The target was a RidA family protein from Bacillaceae.

Target sequence: MEVIKGNLPNLGPLSVAVKKNQMFYTSVIPVYRDGSFETGDFTKQAELAFGNLQILAEDAGGSLRDIVQVTVYLTDIHDTPKMNEVWKEFFQDPYPNRATLGISSLTVPDLKIELVATAIIEQD

Starting nanobody (VHH), numbered sequentially along the chain: QVQLVESGGGLVQAGGSLRLSCAASGFTSKILRTAWYRQAPGKEREWVAAINTEDGITKYADSVKGRFTISRDNAKNTVYLQMNSLKPEDTAVYYCYVLSSDIYWGQGTQVTVSA

The predicted pose of the binder on its target:
């Protein structure tokens, strides 16, 4: 199992992303390389979260085009329209499979979004 | 010391054009994506346009499609936003951002479109 770091900090007993064979697994939050969190408005947080997803996919030897599934966790489900605007910035037809869910909280109280994603990255 | 320098903002009449520039310097990692956002007084920041460096694919918000064009000059490490057929609704501070090893935001440049 290969650990993919993407220049992102390791903030606990976890790997930010892993790859085994062609299978890529990650969870991303709005965190900067220095370990600080983006706690501003939803759009700034979503930009950083999807940006971190792109960074990790590229570091794994793939791209956002290799993402097959994304689960979007929102602390306020009413942010879905803003999330969709950021989503269209990063993805295009054919879109990844997606679930979007409202939750009560994330581990860091001021964070508004977390993404869990899977990809299939061709080996060569 | 990463620097993003926006320029090209100003006052223009409706129907006019402006070209914004975002010059990037000090990056040691590959630039993956560059985008423009805007924020009008009392409103939230909204996405305008983006360009993915690897494949050159450009994307636009519905409100600017057909009027704005994002482009990149690789030699100057600069991204442009050509804004045509400007409307008073386009009045905002325009921010560029760069995705590289992290996300970086510029300071913004004011665009004001008068009737």
């Amino acid at each position: 199992m290969e650990v993919i770091k993407g220049n992102l900090p390791n903030l606990g007993p976890l790997s930010v992303a892993v790859k085994k064979n062609q299978m890529f697994y990650t969870s991303v939050i709005p965190v900067y390389r220095d370990g600080s969190f983006e706690t501003g408005d939803f759009t700034k947080q979503a930009e950083l979260a999807f940006g971190n997803l792109q960074i990790l996919a590229e570091d794994a030897g793939g791209s956002l085009r290799d993402i097959v599934q994304v689960t979007v966790y929102l602390t306020d489900i009413h942010d879905t329209p803003k999330m969709n605007e950021v989503w269209k910035e990063f993805f295009q037809d054919p879109y990844p499979n997606r679930a979007t869910l409202g939750i009560s909280s994330l581990t860091v109280p001021d964070l508004k979004i977390e993404l869990v994603a899977t990809a299939i990255i061709e080996q060569d | 010391q990463v620097q993003l320098v926006e320029s090209g903002g100003g006052l223009v009449q409706a129907g006019g054009s402006l070209r914004l520039s975002c010059a990037a310097s000090g990056f040691t990692s590959k630039i993956l994506r560059t985008a423009w956002y805007r924020q009008a007084p009392g409103k939230e920041r909204e996405w305008v346009a983006a360009i993915n460096t690897e494949d050159g694919i450009t994307k636009y918000a519905d409100s600017v499609k057909g009027r704005f064009t994002i482009s990149r000059d690789n030699a100057k490490n600069t991204v442009y936003l050509q804004m045509n057929s400007l409307k008073p609704e386009d009045t905002a501070v325009y921010y560029c951002y760069v995705l590289s090893s992290d996300i970086y935001w510029g300071q913004g440049t004011q665009v004001t479109v008068s009737a």

All structures and binding effects described here were inferred by computation, and none was measured.

## Design 1: Y97L

The replacement Y97L removed a tyrosine in the binder's CDR3 that lay against target E47 and E89 and hydrogen-bonded to both. Computed binding stayed about level, and the starting nanobody remained the current lead. Leucine still touched E47 but made neither hydrogen bond, which suggested that those bonds added little net benefit.

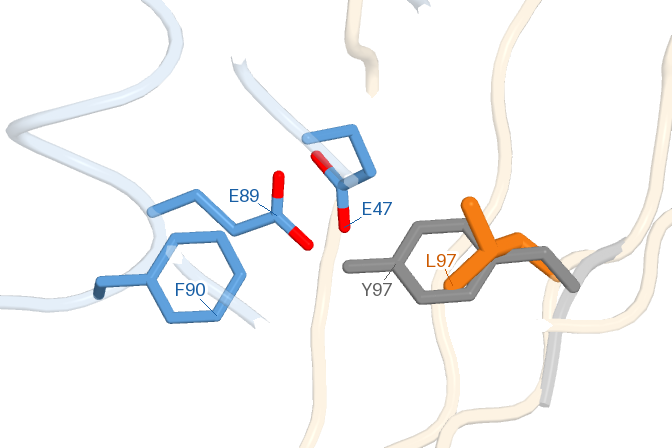
Y97L beside target E47, E89 and F90, with the old side chain in gray, the new one in orange and target residues in blue. These views use one predicted model apiece and draw its polar contacts as dashes; the text goes by what most predictions agree on, which may be fewer bonds.

## Design 2: R33M, K59R, L99I

This design combined R33M in CDR1, K59R in CDR2 and L99I in CDR3. Binder R33 had hydrogen-bonded to target Q54 and the E89 backbone while resting on F90. K59 had bonded to target Q92 and the backbone of E89, F90 and F91, and L99 had covered target G51, Q54 and I55. Computed binding went down sharply. The nanobody could not be placed reliably, leaving no contacts to show which replacement was responsible.

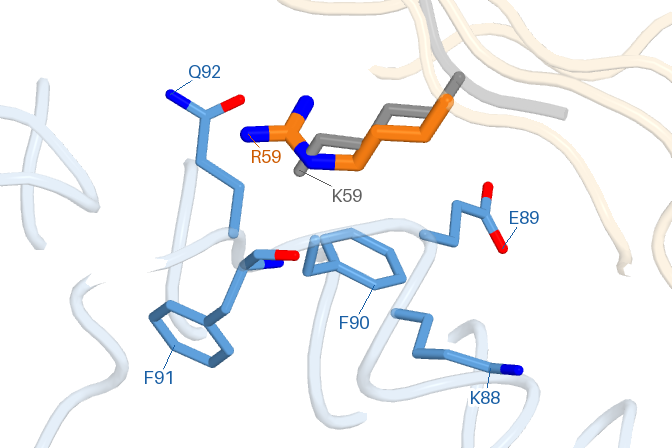
K59R beside the target stretch from K88 to Q92.

## Design 3: R33Y, Y97V

R33Y replaced the binder arginine that reached target Q54, E89 and F90, while Y97V replaced the tyrosine bonded to target E47 and E89. The pair was predicted to diminish binding greatly, and no dependable model of the complex emerged. Since position 97 had tolerated leucine, the lost arginine was the likelier cause, though valine could have contributed.

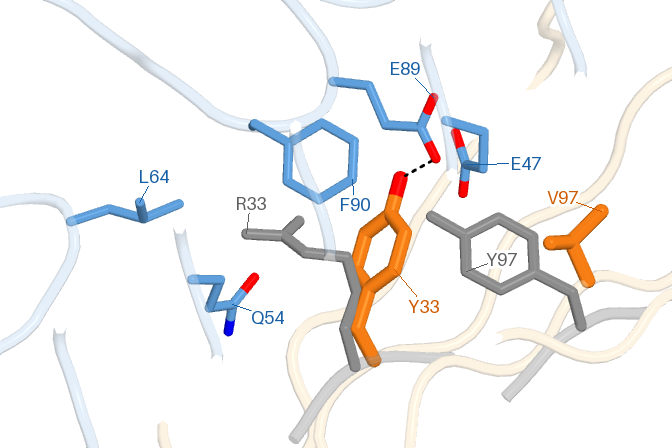
R33Y and Y97V with target E47, Q54, E89 and F90.

## Design 4: Y97W, D102Y

Y97W and D102Y enlarged two CDR3 side chains. Y97 had contacted target E47 and E89, and D102 had sat against target Y32 and R33, hydrogen-bonding to the latter's backbone. The design was expected to reduce affinity severely. Its binding geometry was unresolved, so added bulk and lost negative charge both remained possible reasons.

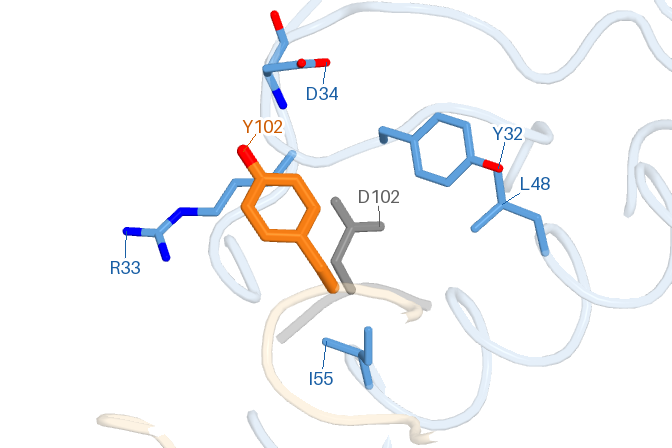
D102Y near target Y32, R33 and D34.

## Design 5: R33L, S101Q

R33L changed the binder arginine bonded to target Q54 and the E89 backbone, and S101Q changed a CDR3 serine bonded to the target's own R33. Computed binding went far down, with no trustworthy placement of the nanobody. A leucine side chain cannot supply arginine's hydrogen bonds, a plausible cause that could not be separated from the effect of S101Q.

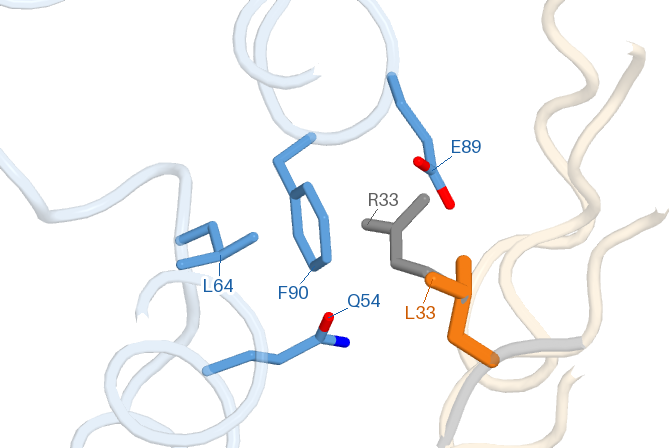
R33L laid onto the earlier design's pose, near target Q54, E89 and F90.

## Design 6: A35R, K59Y

A35R lengthened a CDR1 residue that had only grazed target E89, and K59Y replaced the lysine bonded along target E89 to Q92. Together they were predicted to diminish binding heavily. The modelled complex was too uncertain to interpret, although two bulky newcomers might have crowded the area around E89.

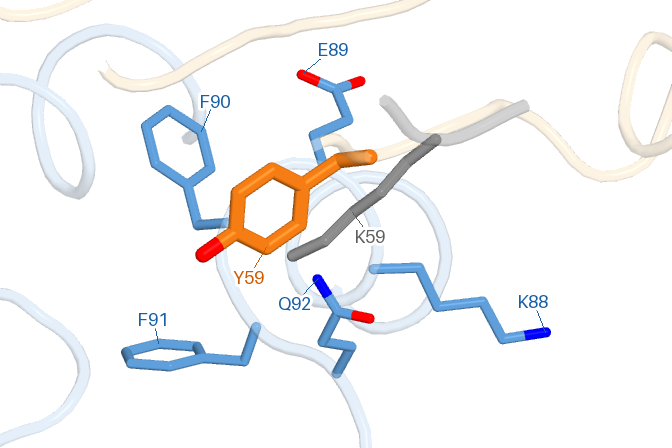
K59Y alongside target K88 to Q92.

## Design 7: E54L, D55L, S101G

Two CDR2 acids became leucines through E54L and D55L, accompanied by S101G in CDR3. E54 had scarcely reached target E58, D55 had formed a salt bridge with target R65, and S101 had bonded to target R33. Computed binding went down steeply, and no clear binding mode was found. Giving up both the salt bridge and the serine hydroxyl may have been too costly.

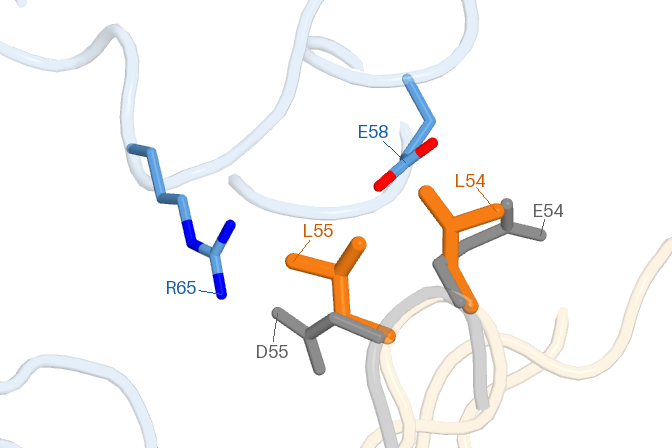
D55L and E54L laid onto the earlier design's pose, with target E58 and R65.

## Design 8: S101G, D102G

S101G and D102G removed neighbouring CDR3 side chains, the first bonded to target R33 and the second nestled against target Y32 and R33. This was expected to reduce affinity greatly. The nanobody's position was uncertain, but consecutive glycines probably offered less surface and made the loop more flexible.

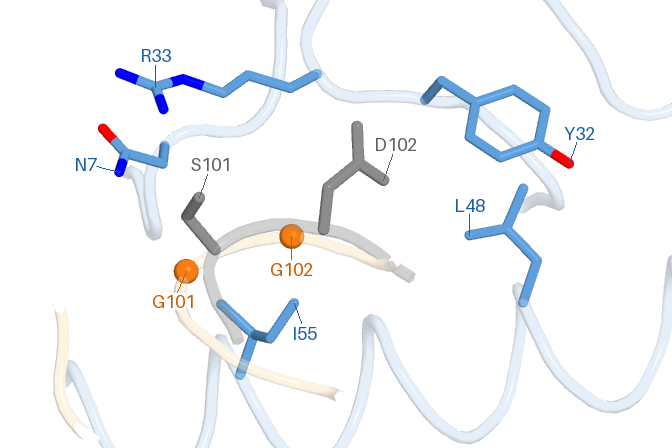
D102G and S101G near target N7, Y32 and R33.

## Design 9: I57Q, K59V, S100W

I57Q and K59V in CDR2 came with S100W in CDR3. I57 had brushed target Q92 and S100 had brushed target I55, whereas K59 had bonded along target E89 to Q92. Computed binding went down. Q57 gained a hydrogen bond to Q92, but V59 made only glancing contact and W100 still hardly met I55. Binder L32 and N52 also lost hold of target Q54. The new bond apparently did not offset these losses.

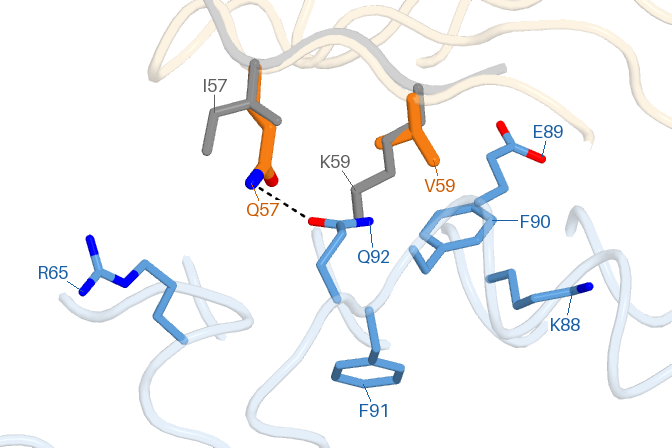
K59V and I57Q with target R65 and K88 to Q92.

## Design 10: R33M

R33M alone replaced the binder arginine that bonded to target Q54 and the E89 backbone and leaned on F90. It was predicted to diminish binding drastically, and the complex could not be modelled with confidence. Methionine is long and flexible but lacks arginine's charged, hydrogen-bonding tip. A need for that tip would also fit the earlier results with tyrosine and leucine.

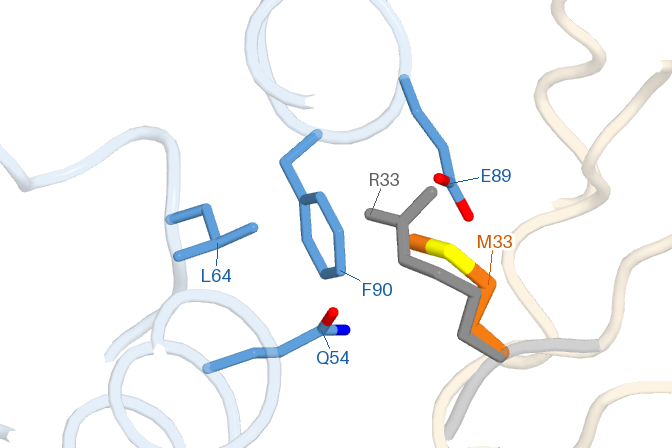
R33M laid onto the earlier design's pose, beside target Q54, E89 and F90.

## Design 11: D102R

D102R reversed the charge of the CDR3 aspartate lying against target Y32 and R33. Computed binding went down by a wide margin. No reliable structure was available to explain this, but a long, positive side chain beside target R33 could have caused repulsion or crowding.

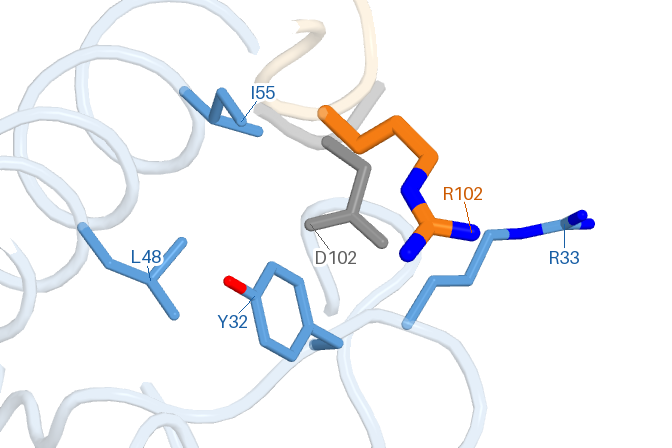
D102R near target Y32, R33, L48 and I55.

## Design 12: L32R

L32R put a charge in CDR1, where leucine had rested against target Q54, I55 and E58. The replacement was predicted to boost binding strongly, and this design became the current lead. R32 kept the contact with I55 and formed salt bridges with target E58 and D59, while binder W105 settled against target K44. Arginine probably suited this helix because its hydrocarbon stem could cover I55 as its tip paired with the nearby acids.

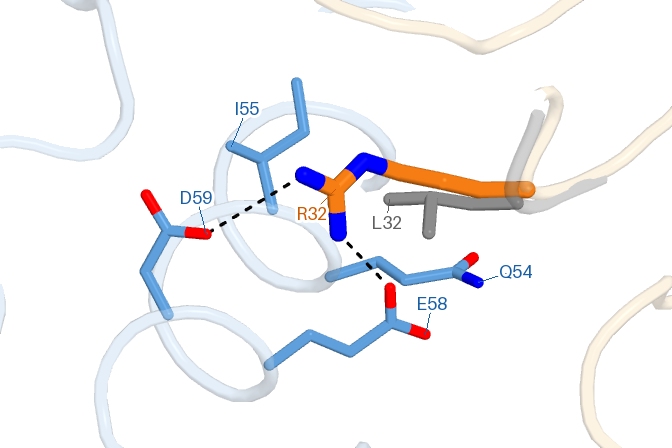
L32R with target Q54, I55, E58 and D59.

## Design 13: D102Y, I103Y

With R32 carried forward, D102Y and I103Y placed adjacent tyrosines in CDR3. D102 had contacted target Y32 and R33, and I103 had sat among target Y32, E47 and L48. The pair was expected to reduce affinity severely, and the nanobody had no well-defined position. The rings may have been too large, or the aspartate may have been missed, as every earlier design lacking it had also fared poorly.

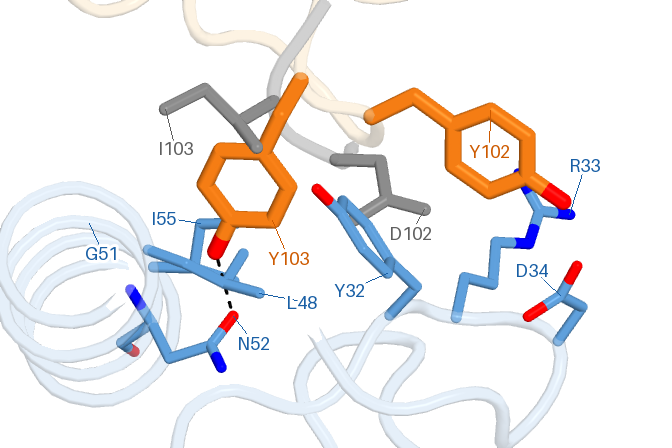
I103Y and D102Y near target Y32, R33, L48 and I55.

## Design 14: E54K

E54K reversed the charge of a CDR2 glutamate that sat close to the similarly charged target E58 in the current lead. Computed binding went down. K54 bonded to the target G62 backbone, and binder R45 gained a salt bridge with target E47. However, binder R33 lost its bond to target Q54, and binder Y37 lost contact with target T43 and its bond to E47. These indirect losses may have outweighed the relief of repulsion.

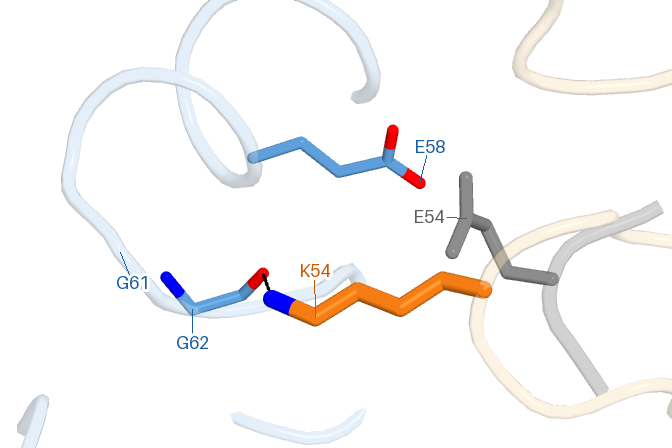
E54K beside target E58, G61 and G62.

## Design 15: S100R

S100R replaced a CDR3 serine that had only skimmed target I55. It was predicted to diminish binding greatly. The new arginine ended up close to target R33, and repulsion between the two was the likely cause, despite a new contact between binder S101 and target N7.

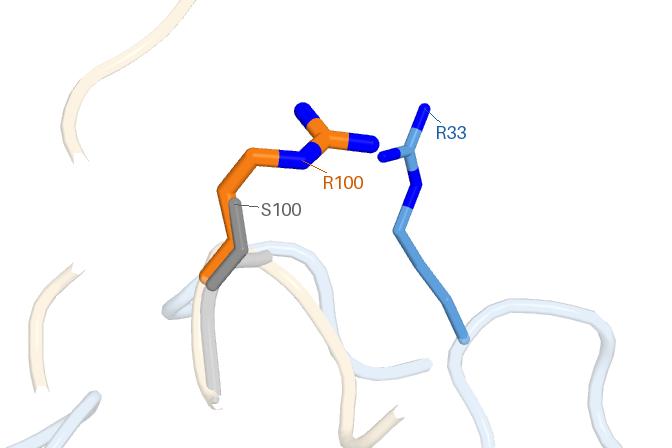
S100R and target R33.

## Design 16: N52D, E54K, K59H

N52D, E54K and K59H all fell in CDR2. N52 had bonded to target Q54, E54 had sat near target E58, and K59 had bonded along target E89 to Q92. Computed binding went up, and all three joined R32 in the current lead.

D52 kept the Q54 bond and added a salt bridge with target R65, K54 bonded to the backbone of target G61 and G62, and H59 lay against target F91 and Q92. Binder I57 also met R65 and binder R45 paired with target E47, although binder Y37 lost contacts and binder E44 lost its salt bridge with target K82. Because E54K alone had been unfavourable, the gain presumably depended on N52D, K59H or the combination.

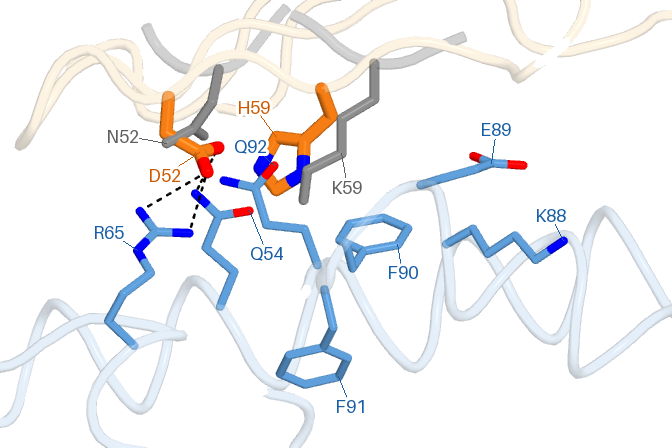
K59H and N52D with target Q54, R65 and K88 to Q92.

## Design 17: S100I, D102Q

S100I changed the CDR3 serine at the edge of target I55, and D102Q changed the aspartate bonded to the target R33 backbone. The design was expected to reduce affinity. Q102 kept that bond and touched target Y32, while I100 still made little contact. Elsewhere, binder R45 left target E47 for the like-charged K44, though binder E44 regained its salt bridge. The R45 shift or the lost charge at 102 might have accounted for the decline.

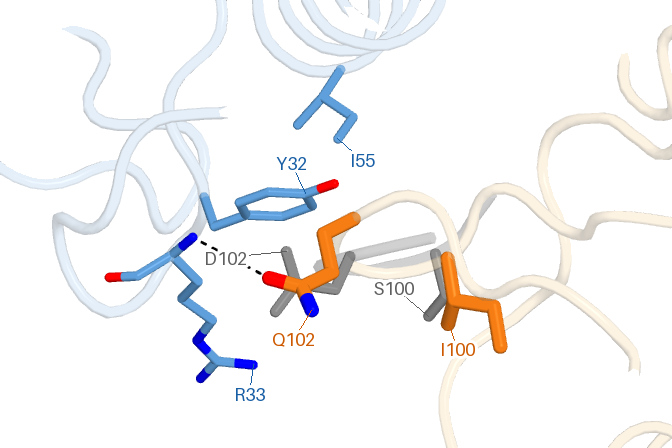
D102Q and S100I near target Y32, R33 and I55.

## Design 18: R32K, T58S, Y97W

This design combined R32K, T58S and Y97W. R32 had formed salt bridges with target E58 and D59, while in the current lead T58 of CDR2 only grazed target Q92 and Y97 only grazed target F90. Computed binding went down. K32 kept the E58 bridge and made a backbone hydrogen bond to target Q54, but no longer paired with D59. S58 had no consistent partner, and W97 rested on F90. Lysine's smaller tip may have spanned the two acids less well, though its effect was not isolated.

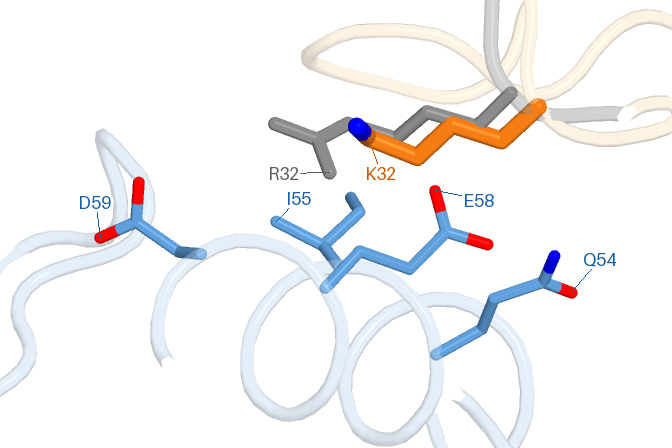
R32K with target Q54, I55, E58 and D59.

## Design 19: S101N, I103L

S101N and I103L altered CDR3 residues that, in the current lead, lay against target R33 and L48 respectively. The pair was expected to enhance affinity, and both replacements were kept. Each new side chain retained the same partner, so local contacts did not explain the gain. A small shift of the whole nanobody may have helped: binder E44 regained target K82 and binder W47 hydrogen-bonded to target E85, although binder Y37 lost further contacts and D52 lost its bridge to target R65.

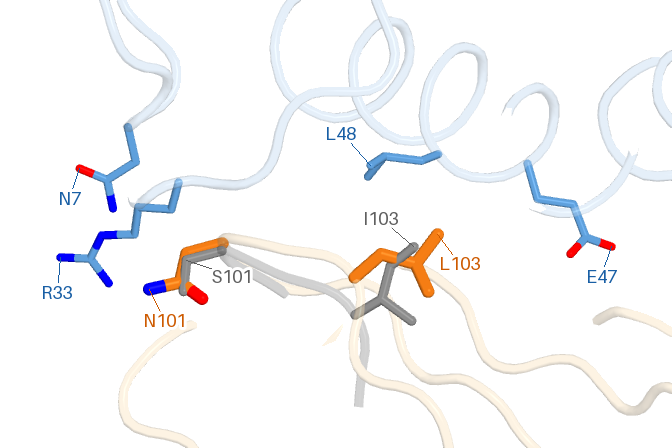
S101N and I103L near target N7, R33, E47 and L48.

## The resulting nanobody

The best design overall was design 19, carrying L32R, N52D, E54K, K59H, S101N and I103L. Its computed binding was far above that of the starting nanobody, and its interface was predicted with confidence.

Final sequence: QVQLVESGGGLVQAGGSLRLSCAASGFTSKIRRTAWYRQAPGKEREWVAAIDTKDGITHYADSVKGRFTISRDNAKNTVYLQMNSLKPEDTAVYYCYVLSNDLYWGQGTQVTVSA

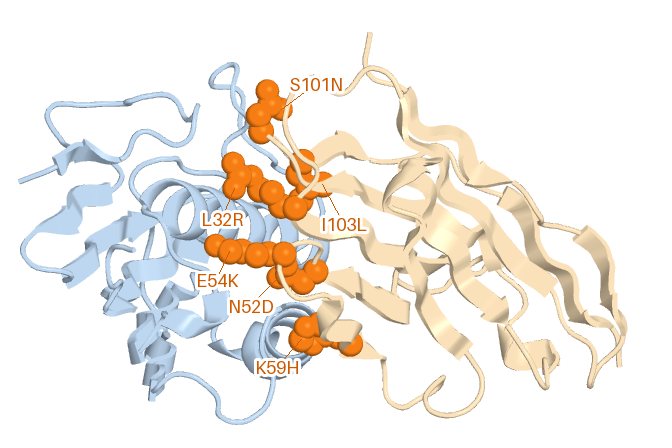
The whole final complex, with the target in pale blue, the binder in pale orange and side chains that differ from the start as orange spheres.

## What the predictions favoured

The clearest preference was for arginine at binder positions 32 and 33. R32 covered target I55 and paired with E58 and D59, while R33 linked target Q54 to the E89 backbone and rested on F90. In CDR3, the predictions favoured aspartate at 102 beside target Y32 and R33, and aliphatic side chains at 99 and 103 against target I55 and L48. N101 and L103 were supported only as a pair.

In CDR2, D52, K54 and H59 were favoured as a set, reaching target Q54, the G62 backbone and the stretch from K88 to Q92. The framework also took part in the final model, with E44, R45 and D62 forming salt bridges to target K82, E47 and K88, and W47 and W105 adding aromatic contact. Position 97 tolerated leucine in the starting nanobody.

The predictions argued against replacing binder R33 or D102, placing arginine at 100 or 102 near target R33, and making E54K on its own. Paired glycines or paired bulky aromatic replacements in CDR3 were also disfavoured, although each of those designs had lost D102 as well.